User: The target is a cytochrome b5 heme-binding domain-containing protein from a flowering plant, and the binder is an antibody Fv.

Target: MDLTPQQLIQFNGSDPSKPIYVAINGRIYDVTAGKSFYGPGGAYAMFAGKDASRALAKMSKNEEDICPNLDGLSEKEMDVLNDWVKKFEAKYPVVGRVVS

Starting design: VH: EVQLVQSGAEVKKPGESLKISCKGSGYSLTDYWIAWVRQMPGKGLEWMGMIYPWDSYTRYSPSFQGQVTISADKSITTAYLQWSSLKASDTAMYYCARLDLKHGQSLAYWGQGTLVTVSS VL: DIVMTQTPLSSPVTLGQPASISCRSSQSLLDGFLFTFLSWLQQRPGQPPRLLIYKASSRASGVPDRFSGSGAGTDFTLKISRVEAEDVGVYYCMQNNDVPITFGGGTKVEIK

The two are predicted to dock like this:
């Protein structure tokens, strides 16, 4: 399933009939099993329906970092992101990709 | 004040059904996960599962999946724990607790407990 | 599942003396990604559990400052700087970095 960033927003947990998606490195993960974290009022709700790549690399919840842009990240920050990708791959199904 | 008030103690026989309740007050039930926790006599705490009452989305511990049913009625701010057929090994104290996202995903508010005794 | 291991199982303490309780997780809790969802609960005799510490080191409302939590990763500590009679009970660590939620086996604090 290919989704634009605008379409991805629809999967932010606000509609209980829809799954919750988070995108990382262009891949879309179904995080509905983690609803206590990514759903409404959860500690990571700000990432629901969005690309969290930069935020995960930087270990940041700042709105400015909730985006796909990896420009200027250090090797260490990229290693952190790759570790997060491994964790998501182990826990959550990949359901698609983000497209422009 | 946030309060969780549980239904009273139960004395049952093996094979009987049971539904115990946890009524929340002082907050909107639909905004918070309610967990059920078992404590067997003289033992520690065991998470059984939890429910998000807004949409009834439920997660079970693998140890309790298929053994109990967790449900909620958001119109009366109440969560339930239910057995279709009790066993003597179900004798325990059962707590409900509210997951508090502002307190780091912790169980910040607890009911008083419901003692369930199952004996022949 | 993340296994939580507490030591000691029992901690007899003289009134006014410190107590220290250790909790170790089988997996790093730094991976709750931005937060460490490690909590400490107190259960006084005959009472339900009570939240003492959340996010490893933050005291819940109404918890005296003689209780402190510390640690990161896999190793966490609850300290009571001066044990009082009301501190008798069982203390549990709890993690919610991943489902299922899991507890330590408990540490009984008692006055000797």
């Amino acid at each position: 399933m290919d989704l634009t960033p605008q379409q991805l927003i629809q999967f932010n947990g606000s509609d209980p009939s829809k799954p919750i998606y988070v995108a990382i490195n262009g891949r879309i993960y179904d995080v509905t099993a983690g609803k206590s974290f990514y759903g409404p009022g959860g500690a990571y709700a700000m990432f629901a329906g969005k690309d969290a790549s930069r935020a995960l690399a930087k270990m940041s919840k700042n709105e400015e970092d909730i985006c796909p842009n990896l420009d200027g990240l250090s090797e260490k920050e990229m290693d952190v992101l790759n570790d997060w990708v491994k964790k998501f791959e182990a826990k959550y199904p990949v359901v698609g990709r983000v497209v422009s | 004040e946030v309060q969780l008030v549980q239904s009273g103690a139960e004395v049952k026989k093996p094979g009987e059904s049971l539904k115990i309740s946890c009524k929340g007050s002082g907050y909107s039930l639909t905004d918070y996960w309610i967990a059920w926790v078992r404590q067997m006599p003289g033992k520690g705490l065991e998470w059984m599962g939890m429910i998000y009452p807004w949409d009834s989305y439920t997660r079970y511990s693998p140890s309790f999946q298929g053994q109990v049913t967790i449900s909620a009625d958001k119109s009366i701010t109440t969560a339930y724990l239910q057995w279709s057929s009790l066993k003597a090994s179900d004798t325990a104290m059962y707590y409900c607790a509210r997951l508090d996202l502002k307190h780091g995903q912790s169980l910040a508010y607890w009911g008083q407990g419901t003692l369930v005794t199952v004996s022949s | 599942d993340i296994v939580m291991t507490q030591t000691p199982l029992s901690s007899p303490v003289t009134l006014g003396q410190p107590a220290s309780i250790s909790c170790r997780s089988s997996q790093s809790l730094l991976d709750g990604f931005l937060f460490t969802f490690l909590s400490w609960l107190q259960q006084r005799p005959g009472q339900p559990p009570r939240l003492l510490i959340y996010k490893a080191s933050s005291r819940a409302s109404g918890v005296p400052d003689r209780f402190s939590g510390s640690g990161a990763g896999t190793d966490f500590t609850l300290k009571i700087s001066r044990v009082e009679a009301e501190d008798v009970g069982v203390y549990y660590c709890m993690q919610n970095n991943d489902v299922p939620i899991t507890f330590g086996g408990g540490t009984k604090v008692e006055i000797k």

How does this design sit?

Reply: The structures and outcomes here come from prediction, not measurement. Numbering runs sequentially along each chain. VH gathers around target Thr32 to Ser36 and reaches the loop at Gly41 to Ala43. The first VL loop lies against a hydrophobic patch around target Tyr44, with lysines nearby.

User: What happens on swapping VH glutamine 105 to leucine?

Reply: This CDR-H3 glutamine hydrogen-bonds to the backbone of target Ser36 and rests against Phe37 and Ala43. With leucine, computed binding goes down sharply. No reliable pose emerges, but leucine's inability to form that bond is a plausible cause.

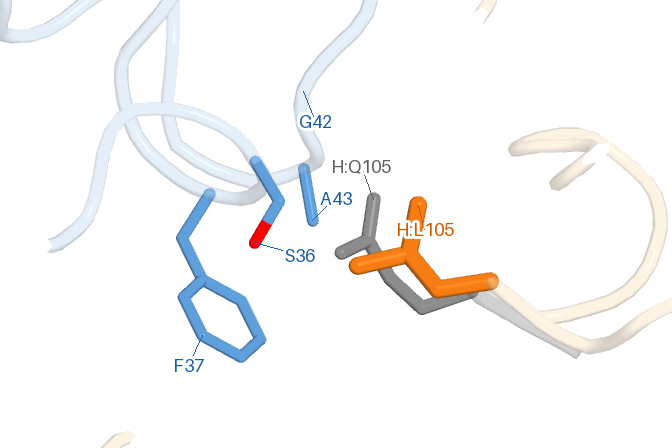
VH glutamine 105 (old side chain, gray) to leucine (new, orange), with target Ser36, Phe37, Gly42 and Ala43 in blue. In every panel, a dashed line is a polar contact in that particular model; the text counts only contacts that most of the models share.

User: And VL leucine 34 to serine?

Reply: The leucine, in CDR-L1, touches target Met59. Computed binding goes down for this mutant. Its placement is uncertain, though a small polar side chain probably suits the greasy surface less well.

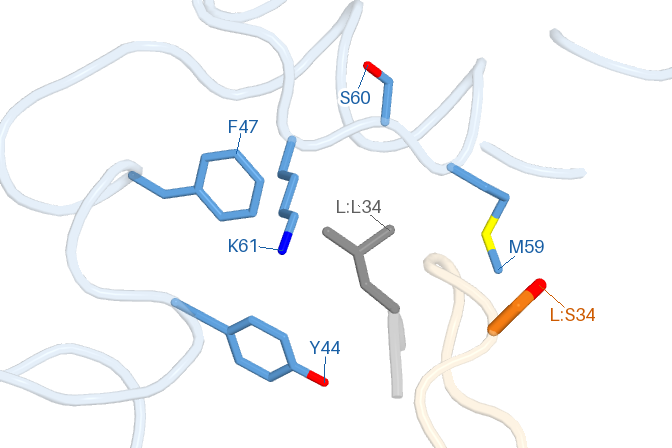
VL leucine 34 to serine, overlaid on the earlier pose, near target Tyr44, Phe47 and Met59.

User: What about VH tyrosine 57 to proline?

Reply: From CDR-H2, the tyrosine lies against target Thr32 and Lys35 and hydrogen-bonds to the Thr32 backbone. Computed binding goes down a long way. The complex cannot be modelled with confidence; proline removes both ring and hydroxyl, and may also distort the loop.

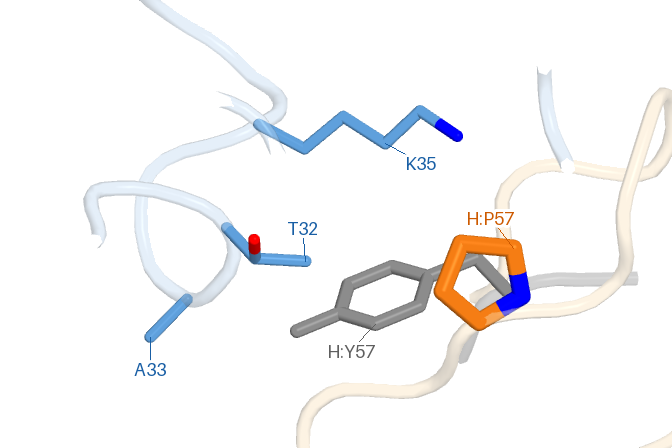
VH tyrosine 57 to proline, beside target Thr32, Ala33 and Lys35.

User: How does VL valine 99 to glutamate fare?

Reply: This CDR-L3 valine only grazes target Ser36 and Phe37. Computed binding goes up, and the mutant becomes the current lead. Glutamate just brushes target Ala33 and Ser36, so direct contacts do not explain the gain.

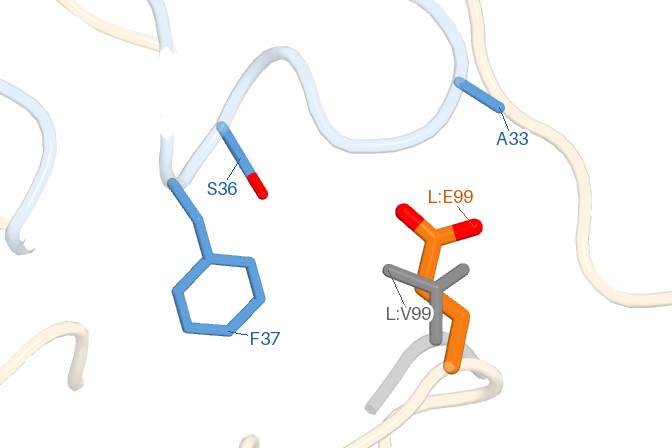
VL valine 99 to glutamate, near target Ala33, Ser36 and Phe37.

User: On that background, what does VH aspartate 55 to glutamate do?

Reply: The CDR-H2 aspartate touches target Pro16 and forms a salt bridge with Lys35. Against the current lead, computed binding goes down. Glutamate keeps those contacts, but VH Gln105 loses a hydrogen bond to the target Ala43 backbone. The longer side chain may nudge the interface out of register.

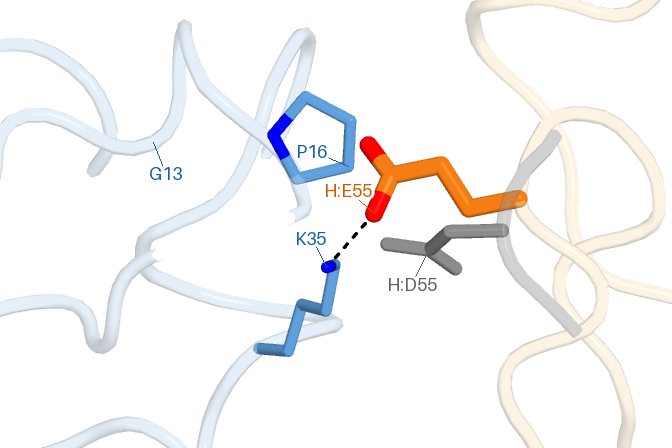
VH aspartate 55 to glutamate, with target Gly13, Pro16 and Lys35.

User: And VH tyrosine 57 to histidine?

Reply: Again the tyrosine starts against target Thr32 and Lys35, bonded to the Thr32 backbone. Computed binding goes down steeply. Histidine still touches both but loses the hydrogen bond. VH Gln105 also loses its contact with target Phe37 and its bond to Ala43, and VL Leu34 leaves target Lys61. Taken with proline, this suggests that tyrosine's reach and hydroxyl matter.

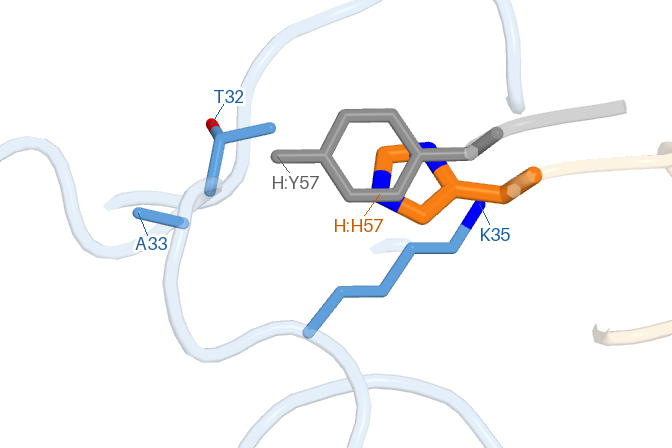
VH tyrosine 57 to histidine, beside target Thr32, Ala33 and Lys35.

User: What comes of VH tyrosine 52 to tryptophan?

Reply: This CDR-H2 ring leans on target Lys35. Computed binding holds about level, and the swap is not kept. Tryptophan retains that contact and adds target Pro40, so either ring seems able to support the lysine.

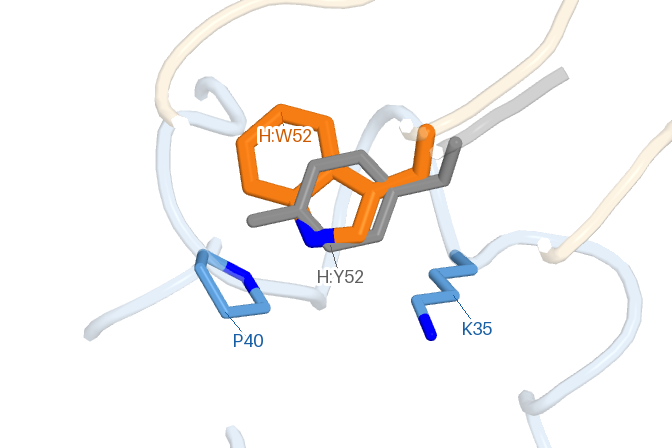
VH tyrosine 52 to tryptophan, with target Lys35 and Pro40.

User: What about VH leucine 101 to proline?

Reply: The CDR-H3 leucine covers target Gly41 and Gly42. With proline, computed binding goes up, so it joins VL Glu99 in the current lead. Proline touches only Gly41, but contacts change across CDR-L1. The backbones of VL Gly32 and Leu34 gain hydrogen bonds to target Lys87 and Tyr44, respectively. VL Phe33 trades target Met59 and Trp84 for Lys87, and VL Phe37 leaves target Tyr44. A stiffer CDR-H3 may let the Fv settle differently.

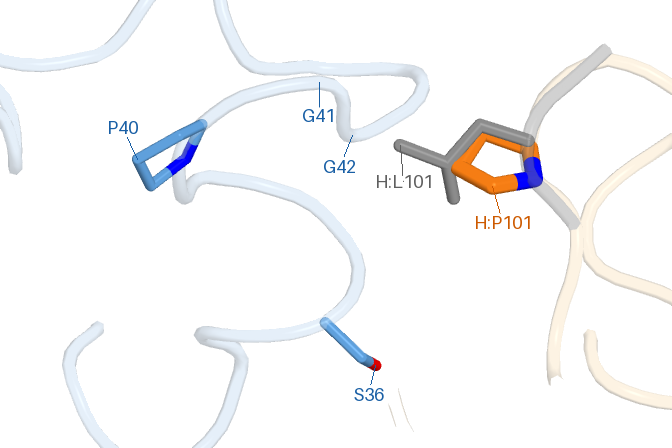
VH leucine 101 to proline, near target Ser36, Pro40, Gly41 and Gly42.

User: How about VL glycine 32 to leucine?

Reply: This CDR-L1 glycine now bonds through its backbone to target Lys87. Computed binding is essentially unchanged, so glycine stays. Leucine makes a backbone hydrogen bond to target Tyr44 and nestles among Tyr44, Leu56, Trp84 and Phe88. Its neighbours gain contacts too, but VL Phe33 leaves target Lys87, VL Leu34 loses its bond to target Tyr44, and VH Tyr52 leaves target Lys35. Gains and losses appear to cancel.

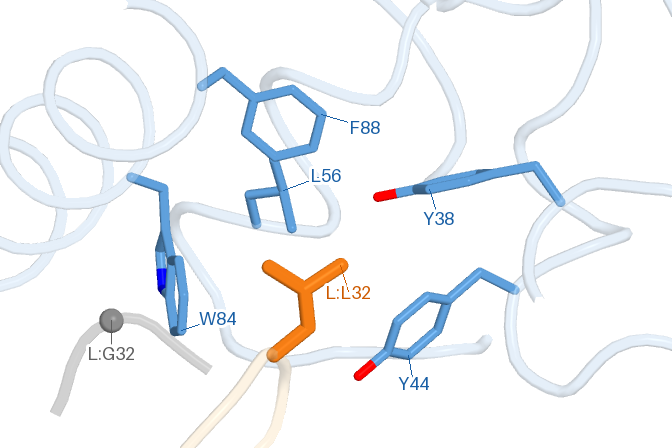
VL glycine 32 to leucine, with the old binder overlaid on the new pose, near target Tyr44, Leu56, Trp84 and Phe88.

User: And VH glutamine 105 to isoleucine?

Reply: Glutamine bonds to the target Ser36 backbone while touching Phe37 and Ala43. Here computed binding goes down heavily. Isoleucine preserves the packing without the hydrogen bond, which points to the amide as the valuable part.

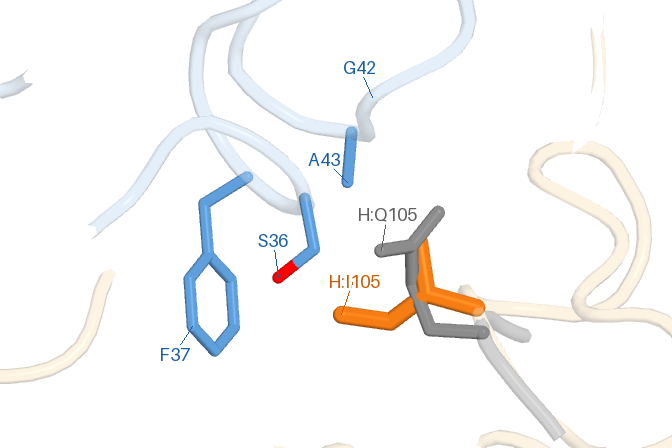
VH glutamine 105 to isoleucine, with target Ser36, Phe37, Gly42 and Ala43.

User: What does VL glycine 32 to aspartate give?

Reply: Glycine's contact is its backbone bond to target Lys87. Computed binding goes down by a wide margin. Aspartate presses against target Met59 and Trp84, close to the negative Asp83. VL Asp31 gains a salt bridge to target Lys87, but VL Phe33 and Leu34 lose contacts. Since leucine is tolerated, charge is a likelier problem than size.

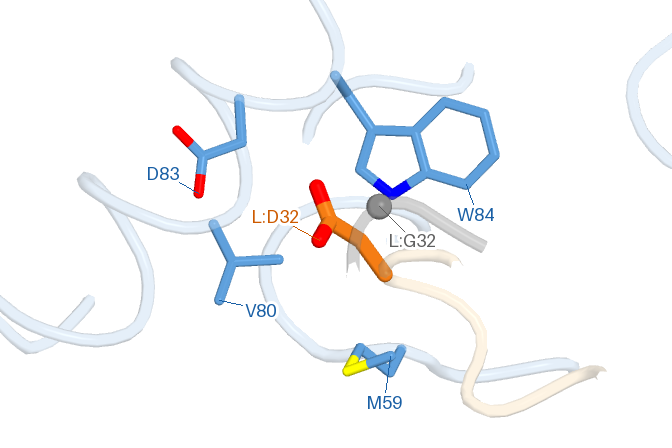
VL glycine 32 to aspartate, among target Met59, Val80, Asp83 and Trp84.

User: What about VH methionine 50 to arginine?

Reply: This CDR-H2 methionine scarcely reaches target Ser36. With arginine, computed binding goes far down. There is no dependable pose to explain why, though a long, charged side chain may be hard to accommodate here.

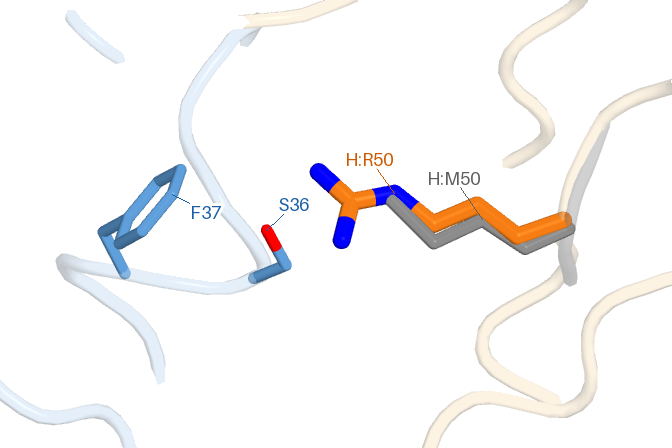
VH methionine 50 to arginine, overlaid on the earlier pose, near target Ser36 and Phe37.

User: And VH aspartate 55 to serine?

Reply: Aspartate sits against target Pro16 and pairs with Lys35. Computed binding goes down markedly. The pose shifts, leaving serine just skimming target Ala33. VH Asp31 picks up target Lys35, VH Trp33 moves from target Lys35 and Ser36 to Ala33, and VH Tyr57 loses its bond to target Thr32. Together with glutamate, this suggests that both charge and length help hold VH in place.

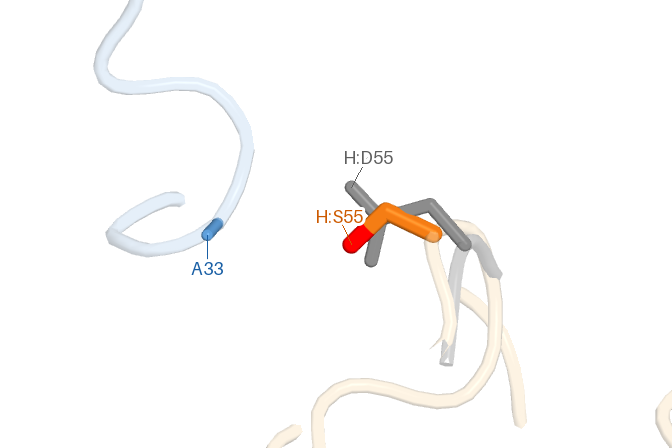
VH aspartate 55 to serine, with the old binder overlaid on the new pose, near target Ala33.

User: How does VL glutamate 99 to tyrosine do?

Reply: Glutamate makes only glancing contact with target Ala33 and Ser36. Computed binding goes down greatly, and the mutant has no trustworthy placement. With glutamate ahead of both valine and tyrosine, the position may prefer negative charge, but the contacts do not establish that.

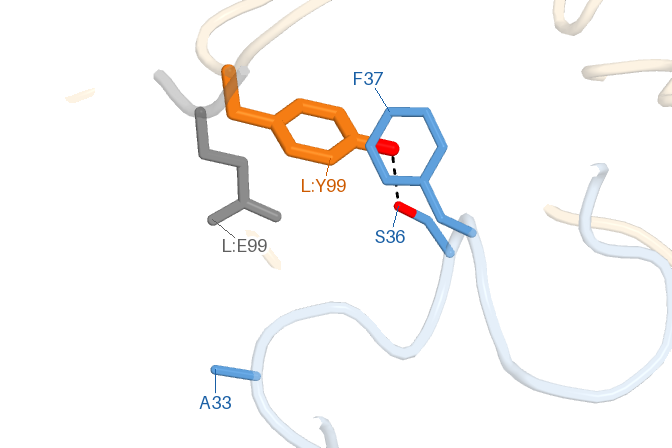
VL glutamate 99 to tyrosine, near target Ala33, Ser36 and Phe37.

User: What happens with VH glutamine 105 to glycine?

Reply: The glutamine spans target Phe37 and Ala43 and bonds to the Ser36 backbone. Without it, computed binding goes down drastically. The pose is unresolved, but glycine, like leucine and isoleucine, lacks the amide that seems to anchor this loop.

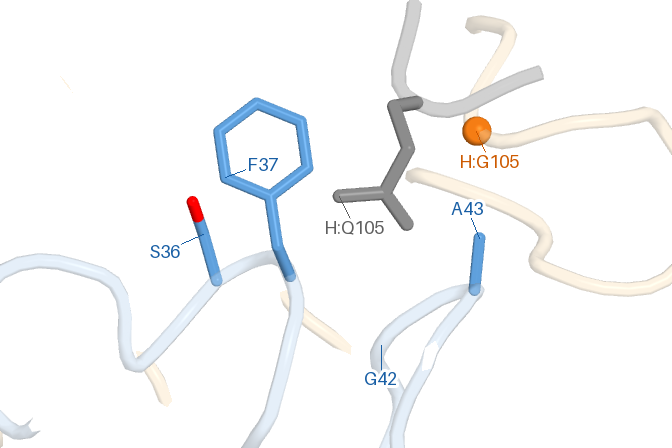
VH glutamine 105 to glycine, with target Ser36, Phe37, Gly42 and Ala43.

User: And VL aspartate 98 to leucine?

Reply: This CDR-L3 aspartate forms a salt bridge with target Lys91. Computed binding goes down severely. No convincing pose is found; losing the charge pair is the simplest explanation.

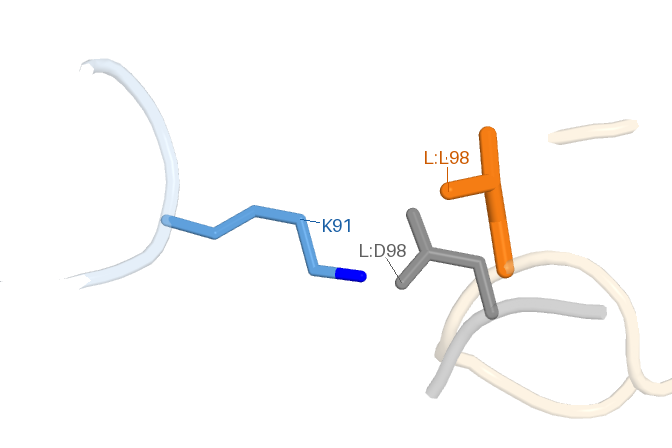
VL aspartate 98 to leucine, beside target Lys91.

User: What about VL phenylalanine 35 to aspartate?

Reply: The CDR-L1 ring rests on target Ala43, Tyr44 and Lys61. Computed binding goes up, making this mutant the current lead. Aspartate stays against Tyr44, hydrogen-bonds to it and forms a salt bridge with Lys61. VL Phe37 also regains contact with target Tyr44. These gains probably outweigh a new close approach between positively charged VL Lys55 and target Lys61.

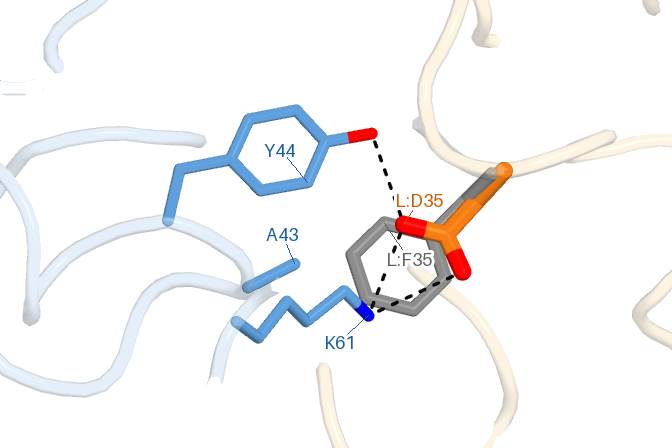
VL phenylalanine 35 to aspartate, with target Ala43, Tyr44 and Lys61.

User: Which design ranks highest overall?

Reply: It combines VL valine 99 to glutamate, VH leucine 101 to proline and VL phenylalanine 35 to aspartate. Relative to the start, computed binding goes up greatly, and the interface is predicted with confidence.

Final design: VH: EVQLVQSGAEVKKPGESLKISCKGSGYSLTDYWIAWVRQMPGKGLEWMGMIYPWDSYTRYSPSFQGQVTISADKSITTAYLQWSSLKASDTAMYYCARLDPKHGQSLAYWGQGTLVTVSS VL: DIVMTQTPLSSPVTLGQPASISCRSSQSLLDGFLDTFLSWLQQRPGQPPRLLIYKASSRASGVPDRFSGSGAGTDFTLKISRVEAEDVGVYYCMQNNDEPITFGGGTKVEIK

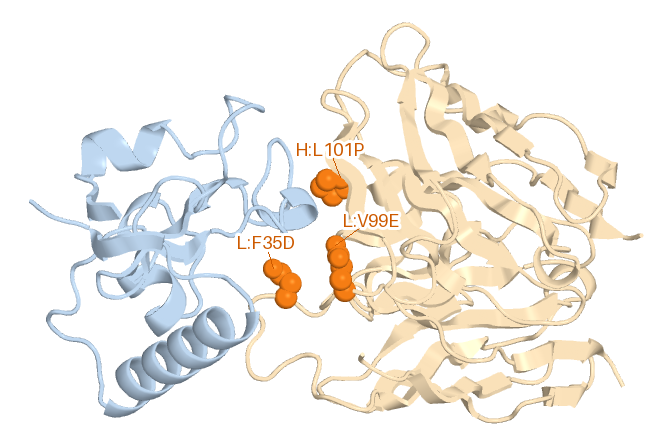
The whole final complex, with the target pale blue, the binder pale orange and side chains that differ from the start as orange spheres.

User: So what does this target want from a binder?

Reply: The predictions favor precise hydrogen bonds to its backbone: VH Tyr57 to target Thr32, and VH Gln105 to target Ser36 and Ala43. They also favor short acidic side chains facing its lysines, with VH Asp55 at target Lys35, VL Asp35 at target Lys61 and VL Asp98 at target Lys91.

Hydrophobic character suits VL position 34, whose leucine ends up against target Tyr44, Phe47, Leu56, Met59 and Trp84. Proline at VH 101 and glutamate at VL 99 are favored for less clear reasons. VH 52 accepts tyrosine or tryptophan, and VL 32 accepts glycine or leucine, so extra contact alone need not raise predicted binding.

The predictions argue against removing the backbone-bonding side chains, lengthening or neutralizing VH Asp55, neutralizing VL Asp98, and placing an acid at VL 32 near target Asp83. They also disfavor arginine at VH 50 and tyrosine at VL 99, even though those positions hardly meet the target.